The target is a UPF0113 domain-containing protein from Archaea.

Target sequence: MTPSWFKSLKRWVENLNSEYEDEIMKFMKWCLDSEILIKKENLILLLTSRSSFLNRSVFSGIPLGEIGSRERFIPHPEISSVIGPFLKKAYSSEKGAVLFTYGRDLFIESVLGYSEMPRDEECLLICDAYGRDFGIGRYKRGERIIVNLLDRGLYLRKGY

Starting binder sequence: SEELLEEAKELIEELGKKVNSESQQRILEFFKSVAEKIAKNKNEEDDEAIKILIKLIRRILKQ

Predicted starting complex, target first:
């Protein structure tokens, strides 16, 4: 039986419009069936082998996000570290990457290159030249921008 | 399969030599937990997960 919260995660993944959506969903489904992907209260977690080492309370993995009102999946910034390996990458200038973490869209002029040429509307992992993860954005070819969907500066603005 | 699991373990070790951030360490720990689960519960569905894991690690290492 597929939980409603997993269906909410699935809808979020589908909205990424990734060329590799099927691989993402197969992997997430396997994690669910293997009890690596779990929900505790409203928090959705991927369990890790090092969670007990930290002597932490109930959180023992990578927080992907939470279930909000109307059963909506609300991603947490760390989800990019799990989803990012599946995504095509945009390599940004340092200035562009920093501004992206302040919640701004990324101008195509700031992009130094792509790992693969994205399709229009496809979500990409935003990286600096060294491949460091800055978040996820949607490629809009006609508008010549990558729209900020999730950035790793979100923690400070939302008080996570 | 045993061969796929050994390949994944070797790639995880190789990835571990390149980790230099907290984000990279967290994903490495995740990959380790996947491999450990597969080693304990081997079945046909796990081969698909192992293949995906191998593909992901190779993509990361190629960067």
């Amino acid at each position: 039986m597929t939980p409603s919260w997993f269906k909410s995660l699935k809808r979020w993944v589908e909205n990424l419009n990734s060329e590799y959506e099927d691989e993402i969903m197969k992997f997430m489904k396997w994690c669910l069936d293997s009890e690596i992907l779990i929900k505790k209260e409203n928090l959705i977690l991927l369990l890790t082998s090092r969670s007990s080492f930290l002597n932490r309370s109930v959180f023992s993995g990578i927080p992907l996000g939470e279930i909000g009102s109307r059963e909506r999946f609300i991603p947490h910034p760390e989800i990019s570290s799990v989803i990012g390996p599946f995504l095509k990458k945009a390599y940004s200038s340092e200035k562009g990457a920093v501004l992206f973490t302040y919640g701004r869209d990324l101008f195509i002029e700031s992009v130094l290159g792509y790992s693969e040429m994205p399709r229009d509307e496809e979500c990409l992992l935003i990286c600096d030249a060294y491949g460091r993860d800055f978040g996820i954005g949607r490629y809009k070819r006609g508008e010549r921008i990558i729209v900020n969907l999730l950035d790793r500066g979100l923690y400070l603005r939302k008080g996570y | 399969s045993e061969e796929l699991l050994e390949e994944a373990k070797e790639l995880i070790e190789e990835l571990g030599k390149k980790v230099n951030s907290e984000s990279q360490q967290r994903i490495l720990e995740f990959f380790k937990s996947v491999a450990e689960k597969i080693a304990k519960n081997k079945n046909e569905e796990d081969d698909e997960a192992i293949k995906i894991l191998i593909k992901l690690i190779r993509r990361i290492l190629k960067q």

Every structure and outcome here is a model's prediction, and none comes from an experiment.

## Position 30

Does F to L at position 30 make a better binder than the starting design, our first reference? No, it is predicted to bind worse. The binder's F30, in helix 2, rests against the target's F27, C31 and L46. With leucine, the model cannot place the binder reliably, perhaps because the smaller side chain underfills this hydrophobic patch.

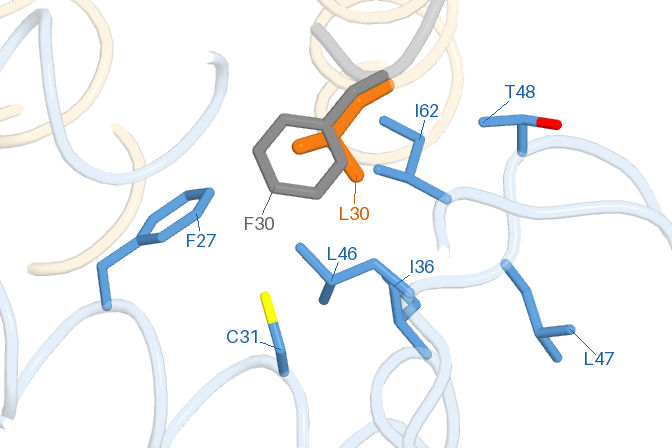
F to L at position 30 near the target's F27, C31 and L46, with the old side chain gray, the new one orange and target residues blue. The close-ups each come from a single predicted structure, whose polar contacts are dashed; a bond that most other predictions lack is treated as absent in the text.

## Position 56

Would L to P at position 56 impair recognition of the target? Yes, severely, by prediction. The binder's L56 lies against the target's P85 and F86, and the variant has no dependable pose. Proline lacks a backbone NH, so it probably disrupts helix 3.

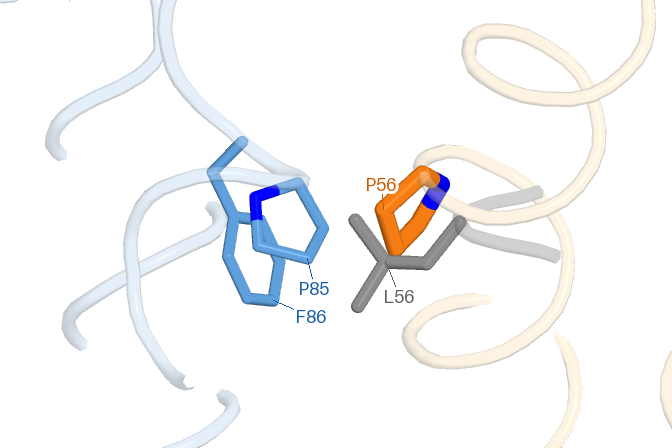
L to P at position 56, beside the target's P85 and F86.

## Positions 25 and 49

Do Q to Y at position 25 and A to L at position 49 enhance affinity, reduce it or leave it alone? Together they are predicted to reduce it. The binder's Q25 has no stable target contact, while its A49 touches the target's W30. The variant's placement is uncertain, and neither change can be blamed individually.

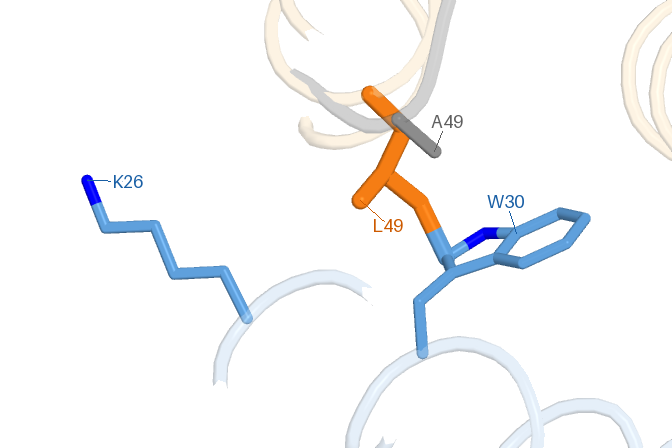
A to L at position 49, beside the target's K26 and W30.

## Position 55

Is K to Y at position 55 likely to strengthen binding? No, predicted binding is far weaker. The binder's K55, in helix 3, lies along the target's E23 and forms a salt bridge with it. Tyrosine cannot supply that positive charge, which may be why no convincing complex emerges.

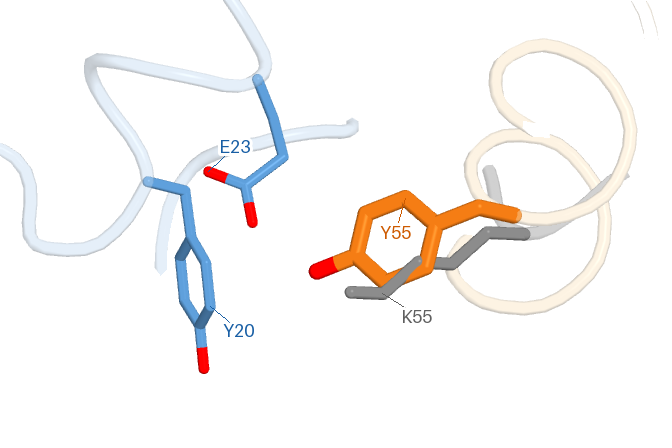
K to Y at position 55, near the target's Y20 and E23.

## Position 29

Does E to M at position 29 beat the reference? No, the two are predicted to bind about equally. The binder's E29 forms a salt bridge with the target's R50, whereas methionine leans on the target's T48. The binder's R59 also gains a salt bridge to the target's E23, so gains and losses may cancel. The reference stays.

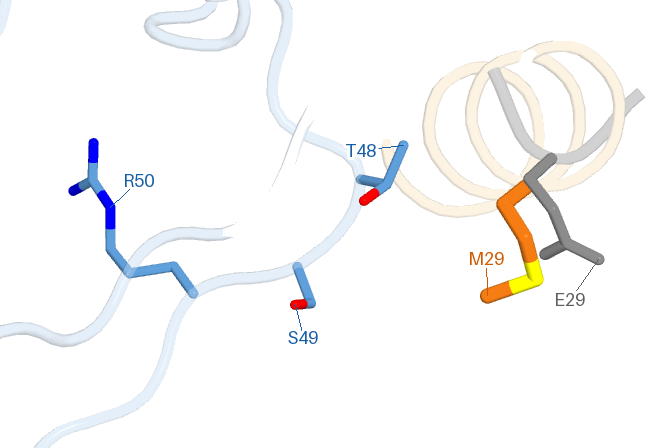
E to M at position 29, with the target's T48, S49 and R50.

## Positions 34 and 45

Would V to T at position 34, with E to R at position 45, hurt recognition? Yes, the predicted loss is large. The binder's V34 sits against the target's F27 and W30, while its E45 only grazes W30. The model finds no trustworthy pose. A hydroxyl may suit those aromatic rings poorly, but the charge reversal could also be responsible.

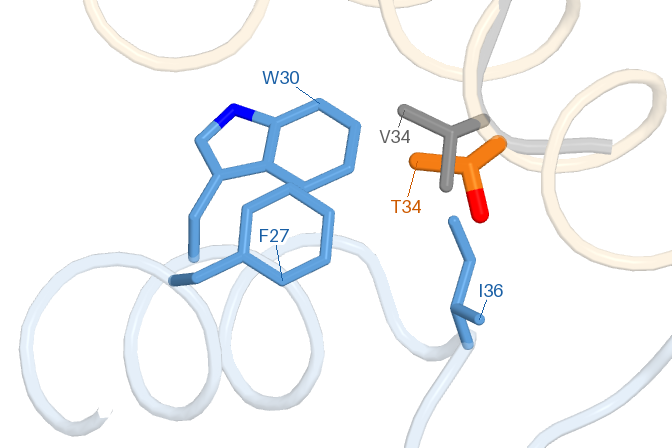
V to T at position 34, overlaid on the earlier design's pose, near the target's F27, W30 and I36.

## Position 49

How does A to G at position 49 affect affinity? The predicted effect is detrimental. Glycine removes the methyl group that meets the target's W30, and the binder's position becomes uncertain. Lost nonpolar contact and a more flexible helix 3 are both plausible causes.

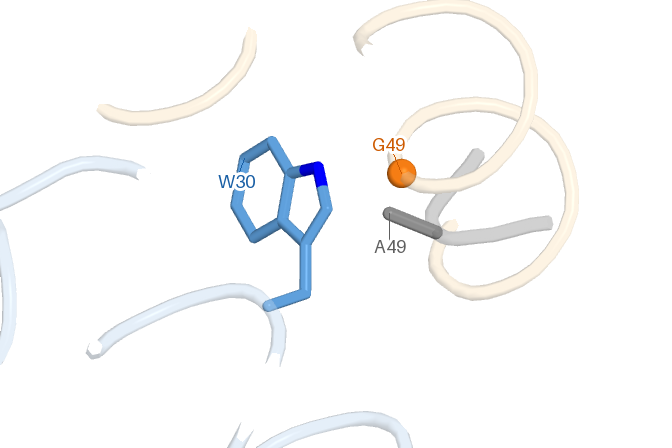
A to G at position 49, beside the target's W30.

## Position 37

Should K to D at position 37 tighten binding? No, it is predicted to weaken it greatly. The binder's K37, in helix 2, lies against the target's W30, S34 and I36 and hydrogen-bonds to the backbone of S34. Short, negative aspartate probably cannot fill either role, and the variant does not dock reliably.

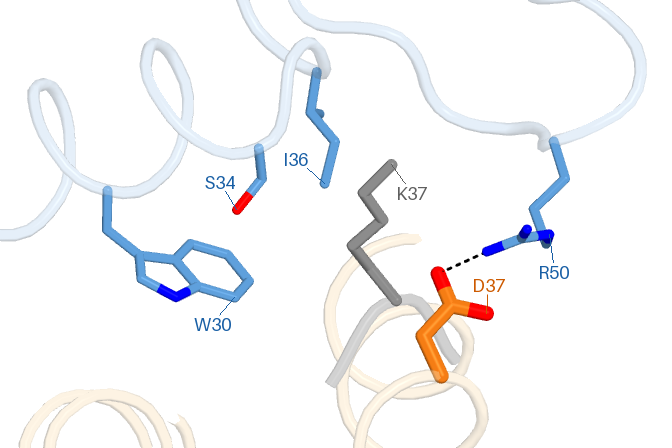
K to D at position 37, near the target's W30, S34 and I36.

## Positions 26 and 56

Is a variant with R to Q at position 26 and L to T at position 56 a better binder? Yes, it is predicted to be far better, and it becomes the reference. The binder's Q26 keeps the old contact with the target's I62, but no longer puts a positive charge near the target's R152. Its T56 still meets the target's P85 and F86.

Elsewhere, the binder's N20 gains a hydrogen bond to the backbone of the target's Y130, and its I52 shifts from the target's F86 toward E23 and K26. The binder's F30 and K37 lose touch with the target's C31 and W30, respectively. Relief of charge repulsion is a reasonable explanation, though neither change is tested alone.

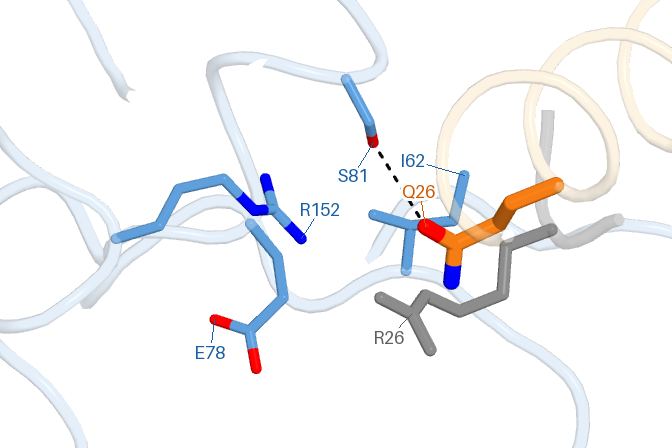
R to Q at position 26, near the target's I62 and R152.

## Position 49 again

Would A to I at position 49 impair recognition? No, predicted recognition improves, and this candidate is the new reference. Alanine touches only the target's W30, while isoleucine also reaches K26 and F27. The binder's F31 and L53 gain contact with that same F27, although its I52 loses it and its K37 loses the target's S34 and I36.

Fuller nonpolar packing probably helps. Size is not a sufficient rule, however: the earlier leucine candidate fared worse, albeit with a second change and a different reference.

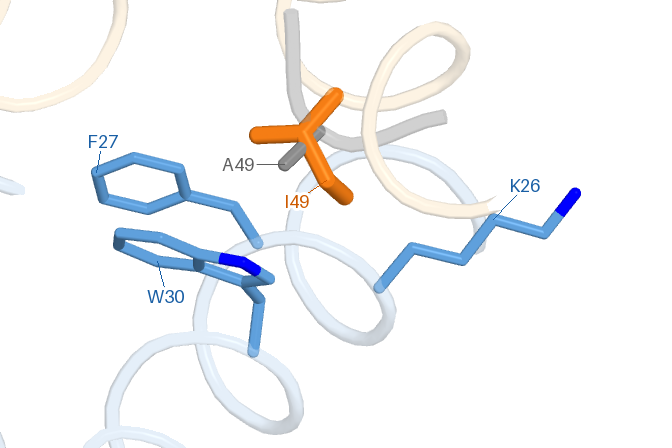
A to I at position 49, with the target's K26, F27 and W30.

## Positions 34 and 60

Are V to A at position 34 and I to F at position 60 helpful, neutral or harmful to affinity? The pair is predicted to be very harmful. The binder's V34 contacts the target's W30, and its I60 contacts the target's P85. The variant has no reliable placement. Alanine may leave a gap or phenylalanine may crowd the surface, but these effects cannot be separated.

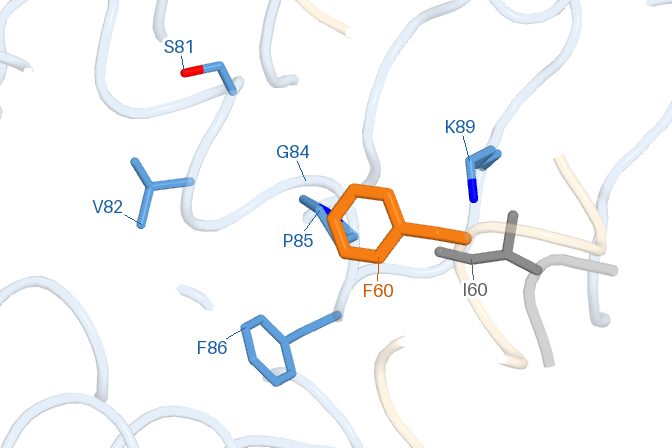
I to F at position 60, overlaid on the earlier design's pose, near the target's P85, F86 and K89.

## Positions 23 and 50

Are S to G at position 23 and I to A at position 50 likely to strengthen binding? No, the model expects weaker binding. The binder's S23 brushes the target's S81 and R152, and glycine brushes only S81. Neither residue at position 50 holds a lasting target contact, and the binder's K37 regains the target's S34. These contacts explain little, so the cost may lie in the binder's own fold.

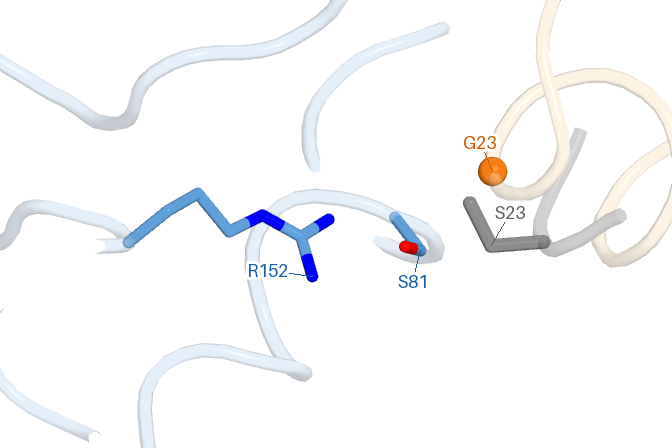
S to G at position 23, near the target's S81 and R152.

## Position 31

Does F to Y at position 31 improve on the reference? No, it is predicted to bind worse. The binder's F31 nestles against the target's F27 and P85, while tyrosine only skims P85. The binder's F30 and K37 pick up contacts, but F30 loses the target's T48, and the binder's N20 and Q24 lose hydrogen bonds to the target's backbone. The added hydroxyl seems to fit this nonpolar spot poorly.

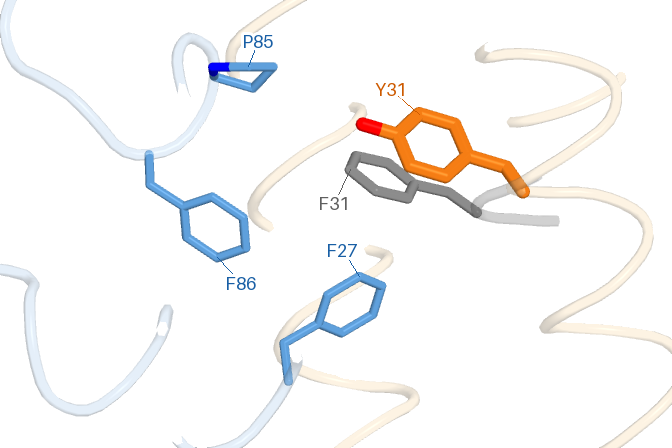
F to Y at position 31, with the target's F27, P85 and F86.

## Position 20

Would N to Q at position 20 damage recognition? No, predicted recognition holds steady, and the reference stays. In this binder loop, asparagine hydrogen-bonds to the backbone of the target's Y130, while the longer glutamine rests on the target's R132 instead. One contact may compensate for the other.

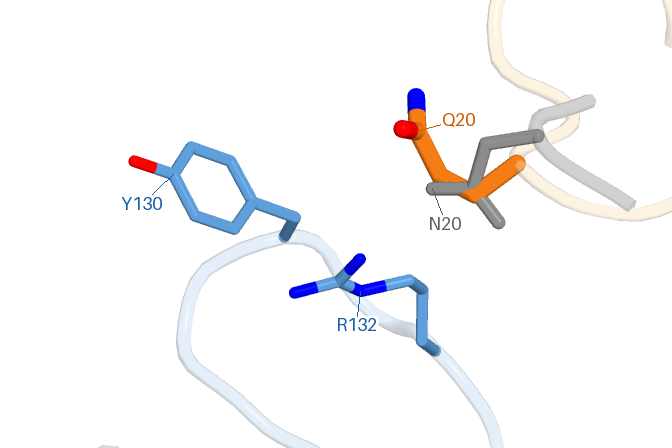
N to Q at position 20, near the target's Y130 and R132.

## Position 63

What does V in place of Q at position 63 do to affinity? The predicted effect is neutral, so the change is not kept. The binder's terminal Q63 hydrogen-bonds to the target's K89 and Y91 and touches S115. Valine keeps none of this, and the binder's Q26 also loses the target's I62. Polar contacts at a flexible chain end may be worth little.

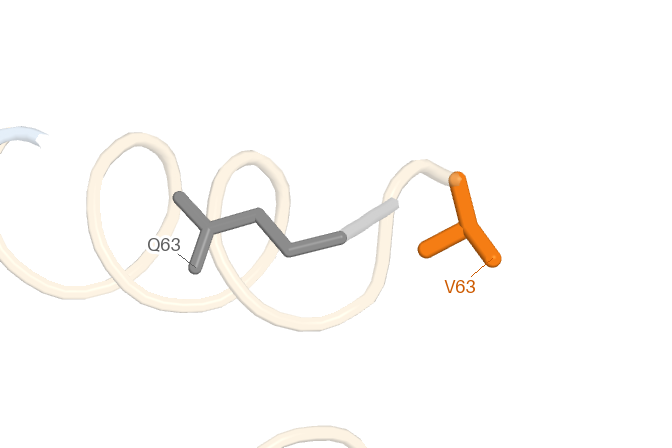
Q to V at position 63, with the old binder overlaid on the new pose and no target residue close enough to draw.

## Position 39

Is A to V at position 39 likely to strengthen binding? Yes, binding is predicted to improve, and the change is kept. Neither side chain at this helix 2 position makes a sustained target contact, so contacts do not explain the gain. An effect on the binder's internal packing is one possibility.

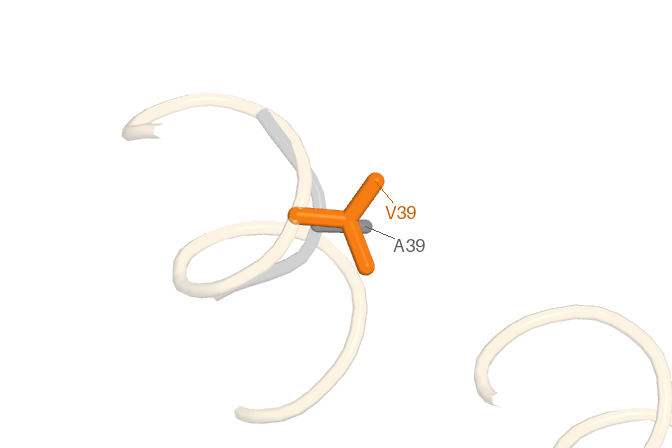
A to V at position 39, with no target residue close enough to draw.

## What the target wants

The best design is predicted to bind far better than the start, with a confidently modelled interface. It carries R to Q at position 26, A to V at position 39, A to I at position 49 and L to T at position 56.

Final binder sequence: SEELLEEAKELIEELGKKVNSESQQQILEFFKSVAEKIVKNKNEEDDEIIKILIKTIRRILKQ

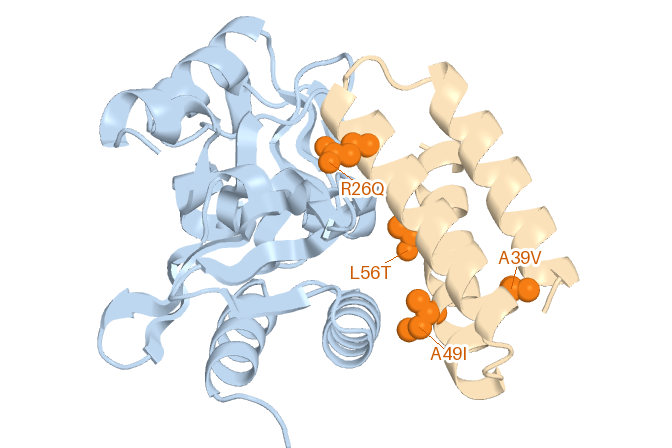
The final complex, with the target pale blue, the binder pale orange and side chains that differ from the start as orange spheres.

The predictions favor a hydrophobic face, built from helices 2 and 3, over the target's F27, W30, P85 and F86. On the binder, that means phenylalanine at 30 and 31, isoleucine at 49 and probably valine at 34, supported by I27, I38, L53 and I60. Threonine at 56 and neutral glutamine at 26 are favored as a pair, and valine at 39 helps without touching the target.

Around this core, the modelled complex uses complementary polar groups. The binder's E48 and R59 form salt bridges with the target's K26 and E23, and its Q24, Q26 and D46 hydrogen-bond to the target's G131 backbone, T48 and W30, respectively. Binder positions 20, 29 and 63 tolerate the substitutions tried.

The predictions argue against proline at 56, glycine at 49, leucine at 30, tyrosine at 31 and possibly a positive charge near the target's R152. They also favor keeping the binder's K37 and K55, since aspartate and tyrosine, respectively, are very costly there in the starting design.